# Reviewing a nanobody against a cellobiose-specific IIB component

The target was the cellobiose-specific IIB component of a bacterial phosphotransferase system (PTS) from the Terrabacteria group, and the sequence may represent one domain of the protein.

Target sequence: MKLLLACAAGMSTSILVKKINDAALDEGIEIAVQAVPVTEALEIGNAWDVVLLGPQVAFKLKQFQETLNVPVAVIPSMDYARGDGEAVLEFAHEMYNDSK

The site was mostly helical and rich in acidic residues, including target D79, D84, E90, E94 and D98. Among them lay the hydrophobic P76, M78 and F91, the polar S77 and the basic R82, with a strand from V72 to V74 nearby. The binder was a 126-residue nanobody that met this surface through CDR2, CDR3 and its framework.

Starting binder sequence: QVQLQESGGGLVMTGGSLRLSCAVSGRFDDSYNMAWFRQAPGKEREFVSGMRLSTGRTYSADSVKDRFTISRDKTKNTVYLQMNSLKPEDTAVYYCAAVHRKPIGDFLVPENLDYWGQGTQVTVSS

In silico complex, binder last:
């Protein structure tokens, strides 16, 4: 699964990306995860399987859903704030499976 | 097309316990997210606890994390809020709410819930 995270300009989500990768390793799941600014995510999102928006860019959800052909959702604010890589991975997998 | 009805509220002493129920009717399944919110007089609705029914993952506000537990009985289409170690600050009208889990915003935010019950009063006396 190829997972793209869209974040606010200048925000780093490297810790969340690491925790998602750690959770995937623990479960034996192959995943590619990258975080980019929201403007770049809109440009490249169709090359990914799932696009997740950080809560600070949640207002962009409708634009992403209208522009991209892949599933788009907002990370629940508690999962984002706590850096819960297992919860974000679970959420992304649910979206991926619902899209098949 | 989902209807929600809360019950189990009432008056309880500090340190006591209550279990709220949210009976769900209409077209309802595991494709919904459920949450409990509360509103004290003069305050905005605040998140209490929530559940993604598809995965069973639960969420609780830090103020209630160790005292309140959300659960469900799938056979009765009912979601519960077990409230232990109640304090006067827990006094509020408690609402259950639901939204379909399709890609939308954060269901822990009241503006993103489509279906609401009428509320049940919980009063915690000293």
């Amino acid at each position: 699964m190829k997972l793209l995270l869209a974040c606010a300009a200048g925000m780093s989500t490297s810790i969340l990306v690491k925790k998602i990768n750690d959770a995937a390793l623990d479960e034996g799941i192959e995943i590619a995860v990258q975080a980019v600014p929201v403007t770049e995510a809109l440009e490249i999102g169709n090359a990914w399987d799932v696009v997740l928006l950080g809560p600070q860019v949640a207002f962009k959800l409708k634009q992403f859903q209208e522009t991209l052909n892949v599933p788009v959702a907002v990370i629940p604010s508690m999962d984002y704030a706590r850096g819960d890589g297992e919860a974000v991975l679970e959420f992304a997998h649910e979206m991926y499976n619902d899209s098949k | 097309q989902v209807q929600l009805q809360e019950s189990g509220g009432g008056l309880v002493m500090t340190g006591g316990s209550l279990r709220l129920s949210c009976a769900v009717s209409g077209r309802f399944d595991d494709s919904y997210n459920m949450a409990w919110f509360r509103q004290a007089p003069g305050k905005e609705r605040e998140f209490v606890s929530g559940m993604r029914l598809s995965t069973g993952r639960t969420y609780s506000a830090d103020s209630v994390k160790d005292r309140f537990t959300i659960s469900r009985d799938k056979t009765k289409n009912t979601v519960y809020l077990q409230m232990n170690s109640l304090k006067p600050e827990d006094t509020a009208v408690y609402y259950c709410a639901a939204v379909h889990r399709k890609p939308i915003g954060d269901f822990l935010v009241p503006e993103n819930l489509d279906y609401w019950g009428q509320g049940t009063q919980v009063t915690v006396s000293s």

Residues are numbered sequentially along each chain, without an antibody numbering scheme. All structures and binding effects described here were computed, and none was measured.

## 1. L108Q

Binder L108, in CDR3, rested against target M78 and was changed to glutamine. The design scored far below the starting nanobody. It could not be placed on the target with confidence, perhaps because a polar amide is a poor partner for a hydrophobic methionine.

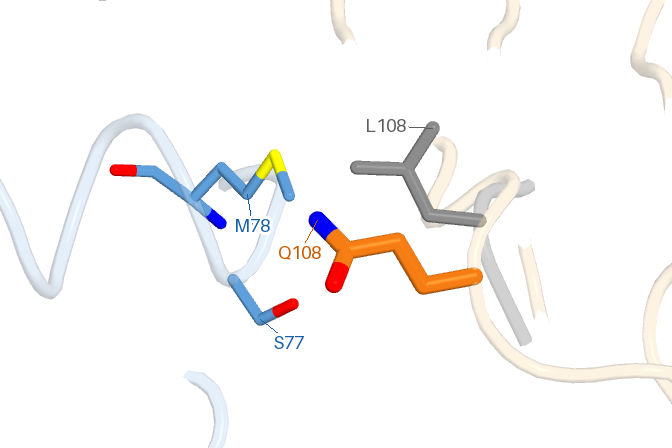
L108Q is laid onto the earlier pose near target S77 and M78, with the old side chain gray, the new one orange and target residues blue, as in all close-ups. These views use one predicted model apiece and draw its polar contacts as dashes; the text goes by what most predictions agree on, which may be fewer bonds.

## 2. L108F

The same leucine, beside target M78, became phenylalanine. This design was far inferior to the start by the score. No reliable binding mode emerged, and since the side chain remained hydrophobic, the original contact did not explain the result.

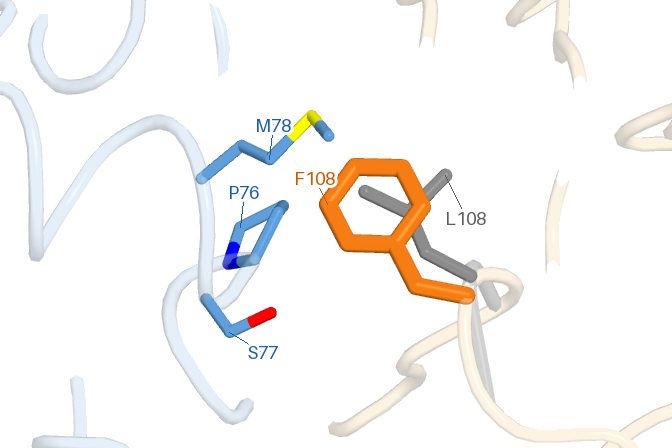
L108F is laid onto the earlier pose near target P76, S77 and M78.

## 3. Y59I and D106G

In CDR2, binder Y59 lay against target M78 and D79 and hydrogen-bonded to D79. In CDR3, binder D106 touched target P76 and S77 and hydrogen-bonded to S77, including its backbone. Together, Y59I and D106G were expected to hurt binding greatly, and the complex became uncertain. Both changes removed hydrogen-bonding groups, so neither could be singled out.

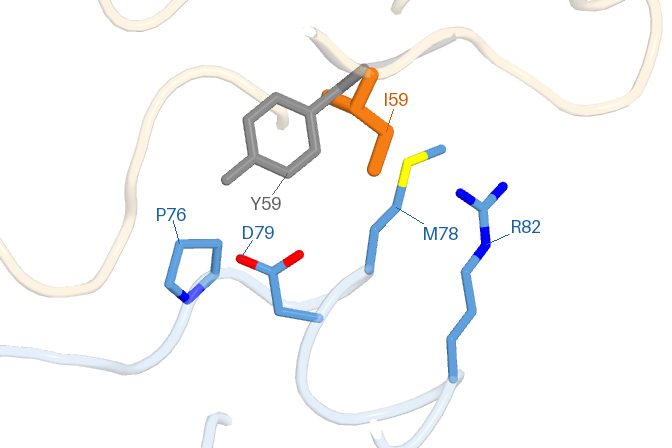
Y59I is laid onto the earlier pose near target P76, M78, D79 and R82.

## 4. R52L

Binder R52, in CDR2, leaned on target F91 and formed a salt bridge with target E94. With leucine there, the design scored far below the start and had no dependable placement. Leucine could offer hydrophobic contact to the aromatic ring, but probably could not replace arginine's reach and positive charge.

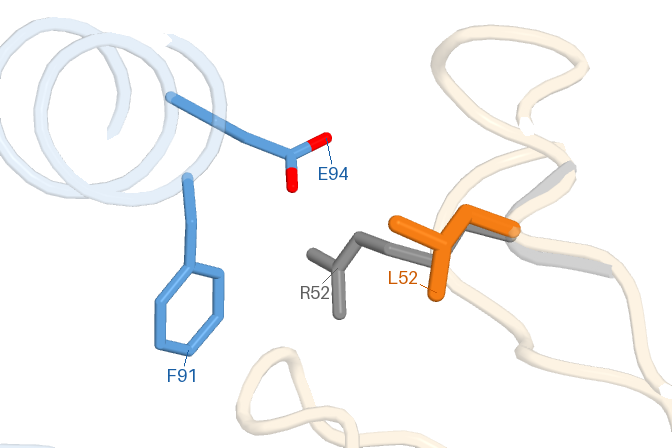
R52L is laid onto the earlier pose near target F91 and E94.

## 5. Y59F

This change removed only the hydroxyl of binder Y59, keeping the ring that had lain against target M78 and D79. It was expected to hurt binding severely. The nanobody's position was left unresolved, suggesting that the hydrogen bond to D79 mattered and that the ring alone was insufficient.

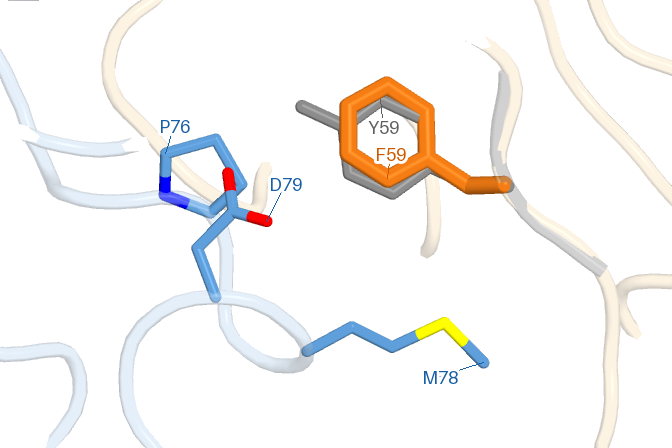
Y59F is laid onto the earlier pose near target P76, M78 and D79.

## 6. P103R

Binder P103, in CDR3, only grazed target L61, Q65, V72 and A73, and was replaced by arginine. The design was superior to the start by the score and became the best design so far, carrying P103R forward.

R103 made no persistent contact with the target, so contacts did not account for the gain. Removing proline may have freed the loop backbone, or the added positive charge may have suited the acidic target.

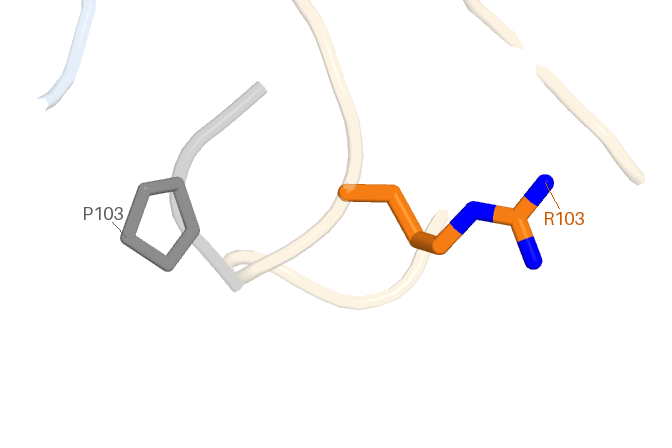
P103R is shown with the old binder laid onto the new pose and no target residue close enough to draw.

## 7. Y59L and G105D

Y59L replaced the binder tyrosine that contacted target M78 and D79, while G105D put an acid on a CDR3 glycine that brushed target L61 and V74. The pair scored far below the best design so far, with no trustworthy complex. Losing the hydroxyl could have been enough, as design 5 suggested, but a charge near hydrophobic residues may also have contributed.

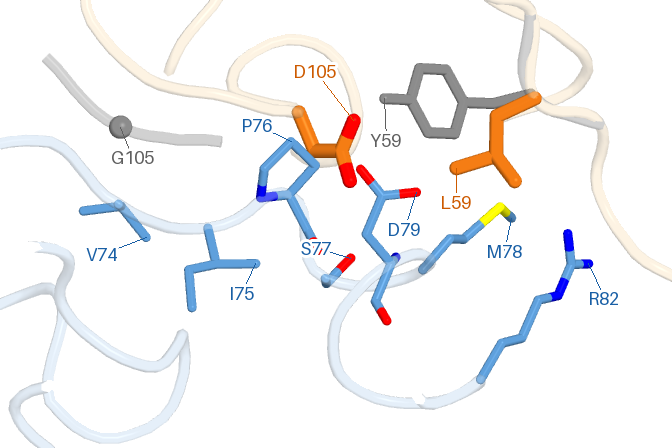
Y59L and G105D are laid onto the earlier pose near target V74 through D79 and R82.

## 8. R101S

Binder R101, in CDR3, lay against target E94 and formed salt bridges with E94 and D98. Serine in its place was expected to hurt binding greatly. The prediction did not settle on a clear arrangement, plausibly because a short, neutral side chain could neither span the gap nor balance those acids.

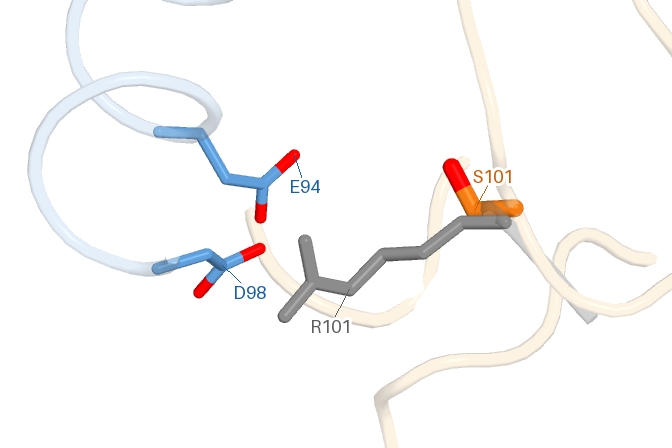
R101S is laid onto the earlier pose near target E94 and D98.

## 9. T55S

Binder T55, in CDR2, rested on target E90, and the change to serine removed its methyl group. The design was inferior by the score to the best design so far. S55 still touched E90 and gained a hydrogen bond to it, so the contacts did not explain the decline. Threonine's branch may have supplied a closer fit or a steadier loop.

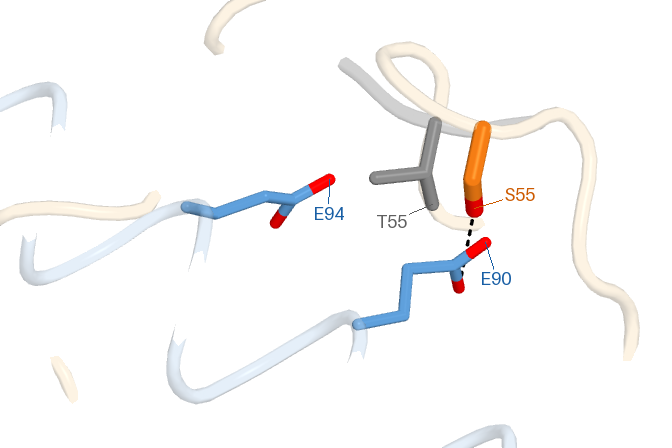
T55S is shown beside target E90 and E94.

## 10. R57Y

Binder R57, in CDR2, formed salt bridges with target D84 and E90 and lay over target A87. The tyrosine variant scored far below the best design so far, and its docking was uncertain. Tyrosine can donate a hydrogen bond, but it lacks the positive charge that these acids probably favored.

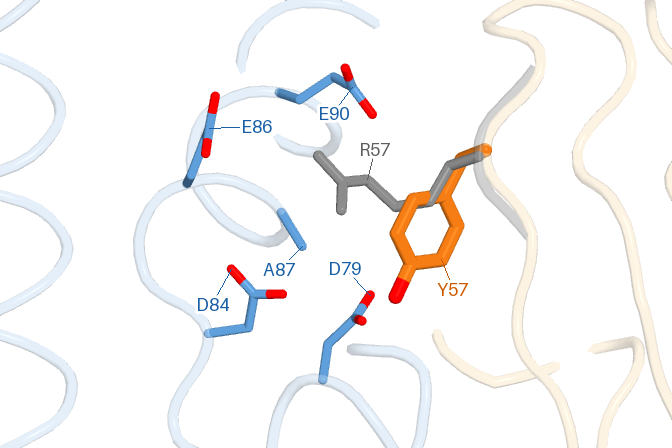
R57Y is laid onto the earlier pose near target D79, D84, E86, A87 and E90.

## 11. G105N

Binder G105, in slight contact with target L61 and V74, was changed to asparagine. By the score, this was far inferior to the best design so far. No convincing complex was found. The loop may have needed glycine's small size or its ability to adopt unusual backbone angles.

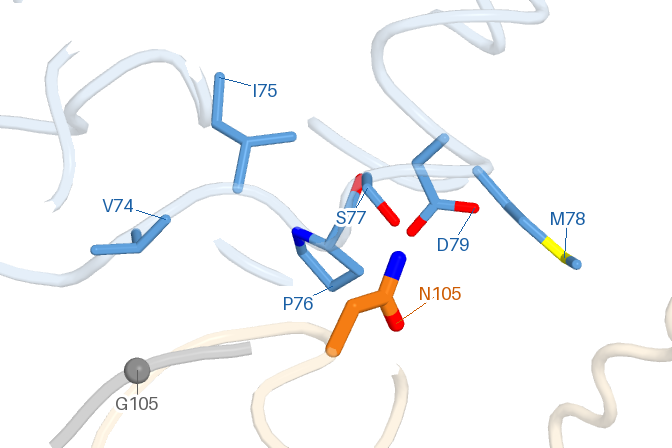
G105N is laid onto the earlier pose near target V74 through D79.

## 12. R57I

Isoleucine replaced binder R57, the partner of target D84, A87 and E90. The change was expected to hurt binding substantially and left the nanobody without a well-defined position. A hydrophobic side chain might suit A87, but as with tyrosine, the loss of charge pairing was the likely cost.

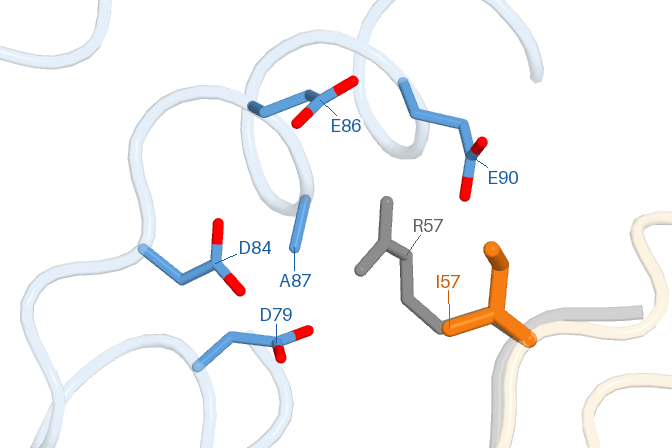
R57I is laid onto the earlier pose near target D79, D84, E86, A87 and E90.

## 13. L108F

Binder L108, against target M78, was again changed to phenylalanine, now in the presence of P103R. The design scored far above the best design so far and took its place.

F108 lay against both target P76 and M78, while binder D106 gave up its contact with P76. The broad ring probably covered this hydrophobic patch more fully than leucine. Only P103R distinguished this design from design 2, so the predicted value of phenylalanine depended on another CDR3 position, possibly through the shape of the loop.

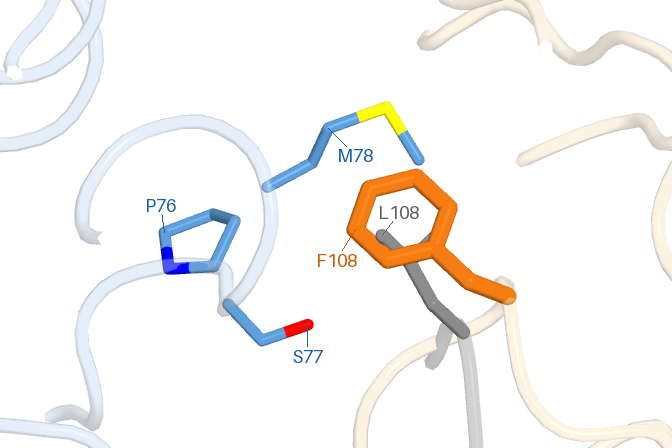
L108F is shown beside target P76, S77 and M78.

## 14. S54G and I104G

Binder S54, in CDR2, hydrogen-bonded to target E94, and binder I104, in CDR3, rested on target L61. Both became glycine. The pair was expected to help binding and joined P103R and L108F in the best design so far.

G54 kept only a faint contact with E94, while G104 formed a backbone-to-backbone hydrogen bond with target V74. The backbone of binder R103 gained a hydrogen bond to target Q65, and that of binder S60 lost one to target R82. Removing the isoleucine side chain may have let CDR3 approach the target strand, but neither change was tested alone, so the credit belonged to the pair.

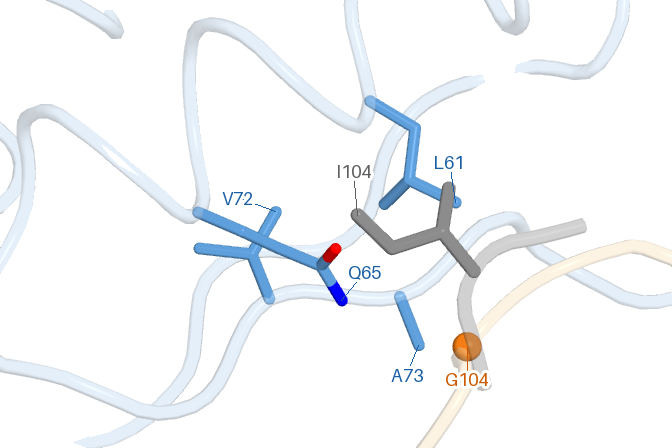
I104G is shown near target L61, Q65, V72 and A73, with the old binder laid onto the new pose.

## 15. D106N

Binder D106, which hydrogen-bonded to target S77 and its backbone, became the similarly sized asparagine. The design was far inferior by the score to the best design so far, and no reliable placement was obtained. An amide is neutral and swaps an acceptor oxygen for a donor, so S77 probably favored the carboxylate specifically.

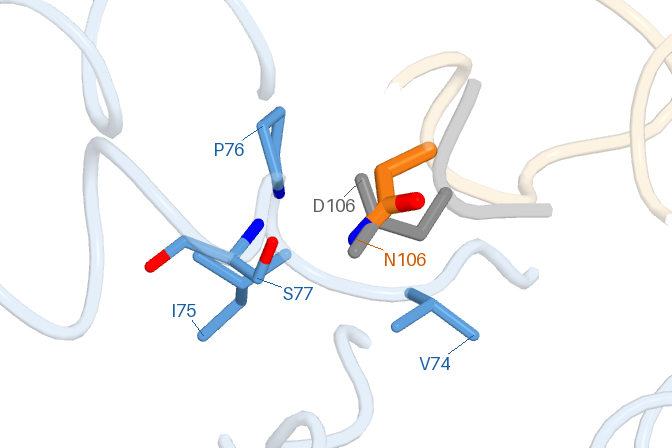
D106N is laid onto the earlier pose near target V74, I75, P76 and S77.

## 16. G105W

Binder G105, which skimmed target L61 and V74, was replaced by tryptophan. This scored far below the best design so far. W105 did lie against target L61, V74 and F91, so added hydrophobic contact was not enough. Taken with G105N, the result suggested that a side chain here disturbed the loop's fit, whether polar or aromatic.

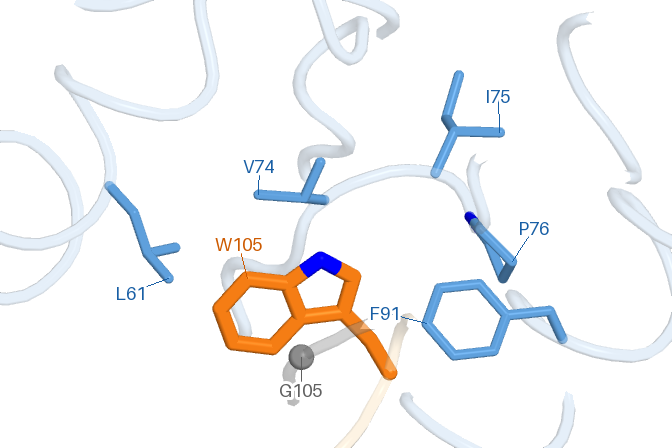
G105W is shown near target L61, V74, I75, P76 and F91, with the old binder laid onto the new pose.

## 17. R57F

Phenylalanine replaced binder R57, which bridged target D84 and E90 across A87. The change was expected to hurt binding greatly.

F57 touched A87 and E90 but could form no salt bridges. Binder T55 also lost its contact with E90, and binder D62, in the framework, lost its salt bridge with target R82. Every replacement tried for R57 was neutral and scored far lower, which pointed to its charge as an anchor.

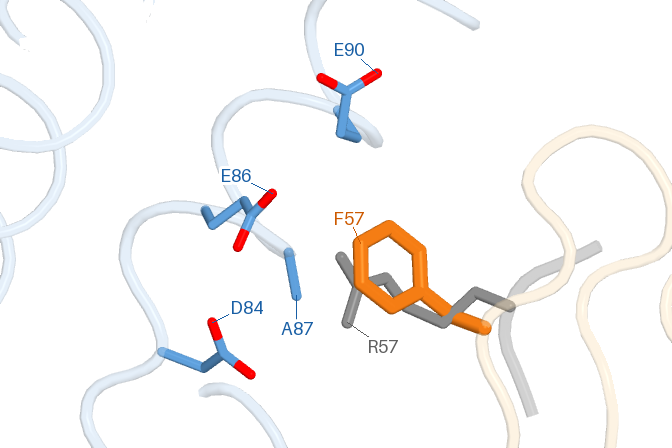
R57F is shown beside target D84, E86, A87 and E90.

## 18. Y59D

Binder Y59, which lay on target M78 and D79 and hydrogen-bonded to D79, became aspartate. The design scored below the best design so far.

D59 sat close to the like charge of target D79. Binder R52 left target F91 and E94 and paired with D79 instead, binder S60 regained its backbone hydrogen bond to target R82, and binder F107 reached target P76. These shifts may have partly offset the repulsion, but like the other replacements at this position, aspartate lacked tyrosine's combination of ring and donor hydroxyl.

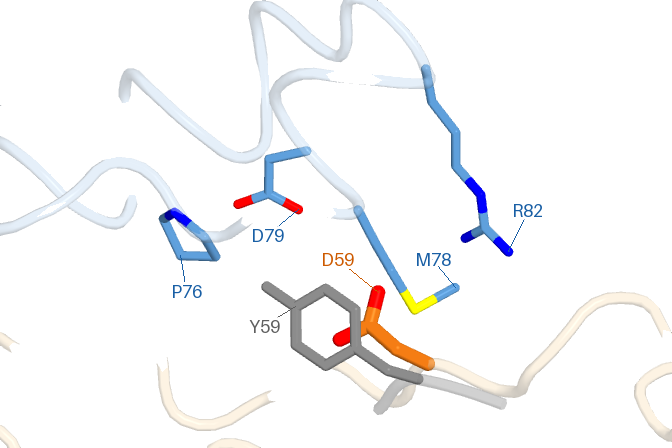
Y59D is shown beside target P76, M78, D79 and R82.

## 19. D106S

Serine replaced binder D106, the hydrogen-bond partner of target S77. The result was far inferior by the score to the best design so far, and the binding mode was uncertain. A short hydroxyl apparently could not stand in for the carboxylate, in agreement with D106N.

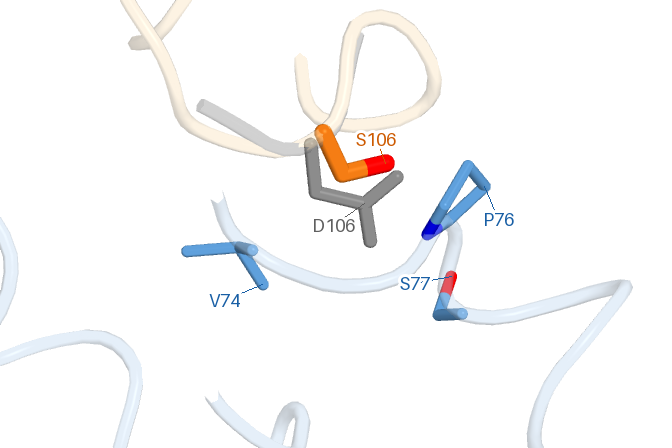
D106S is laid onto the earlier pose near target V74, P76 and S77.

## The final design and what the target favors

Design 14 was the best overall, carrying S54G, P103R, I104G and L108F. It scored far above the starting nanobody, and its interface was predicted with confidence.

Final binder sequence: QVQLQESGGGLVMTGGSLRLSCAVSGRFDDSYNMAWFRQAPGKEREFVSGMRLGTGRTYSADSVKDRFTISRDKTKNTVYLQMNSLKPEDTAVYYCAAVHRKRGGDFFVPENLDYWGQGTQVTVSS

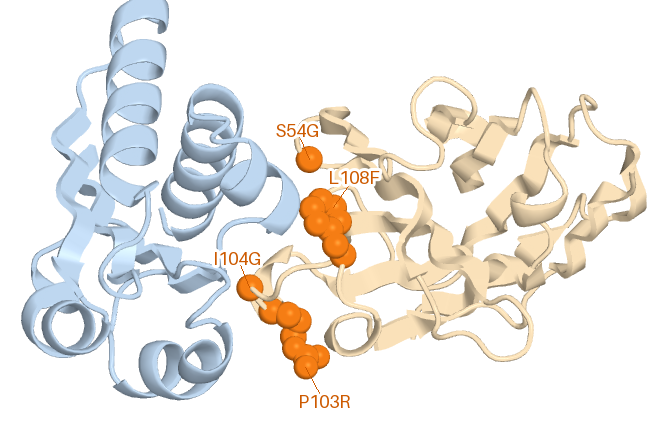
The final complex is shown with the target pale blue, the binder pale orange and the side chains that differ from the start as orange spheres.

The predictions favored long, positive side chains facing the target's acids: binder R52 at E94 and F91, R57 at D84 and E90, and R101 at E94 and D98. They also favored precise polar partners, with binder Y59 at target D79 and binder D106 at target S77, and preferred threonine to serine at binder position 55.

At target P76 and M78, the predictions favored binder F108, though only after P103R was in place. Near the target strand, they favored the binder's R103, G104 and G105 stretch, with backbone hydrogen bonds to target Q65 and V74, although G104 was only assessed together with G54. Binder F47 on target M78 and binder D62 paired with target R82 completed the modelled interface but were never varied.

The changes to avoid, by these predictions, were neutralizing R52, R57, R101 or D106, removing the hydroxyl of Y59, putting an acid opposite target D79 or a polar amide against target M78, and adding a side chain at binder position 105.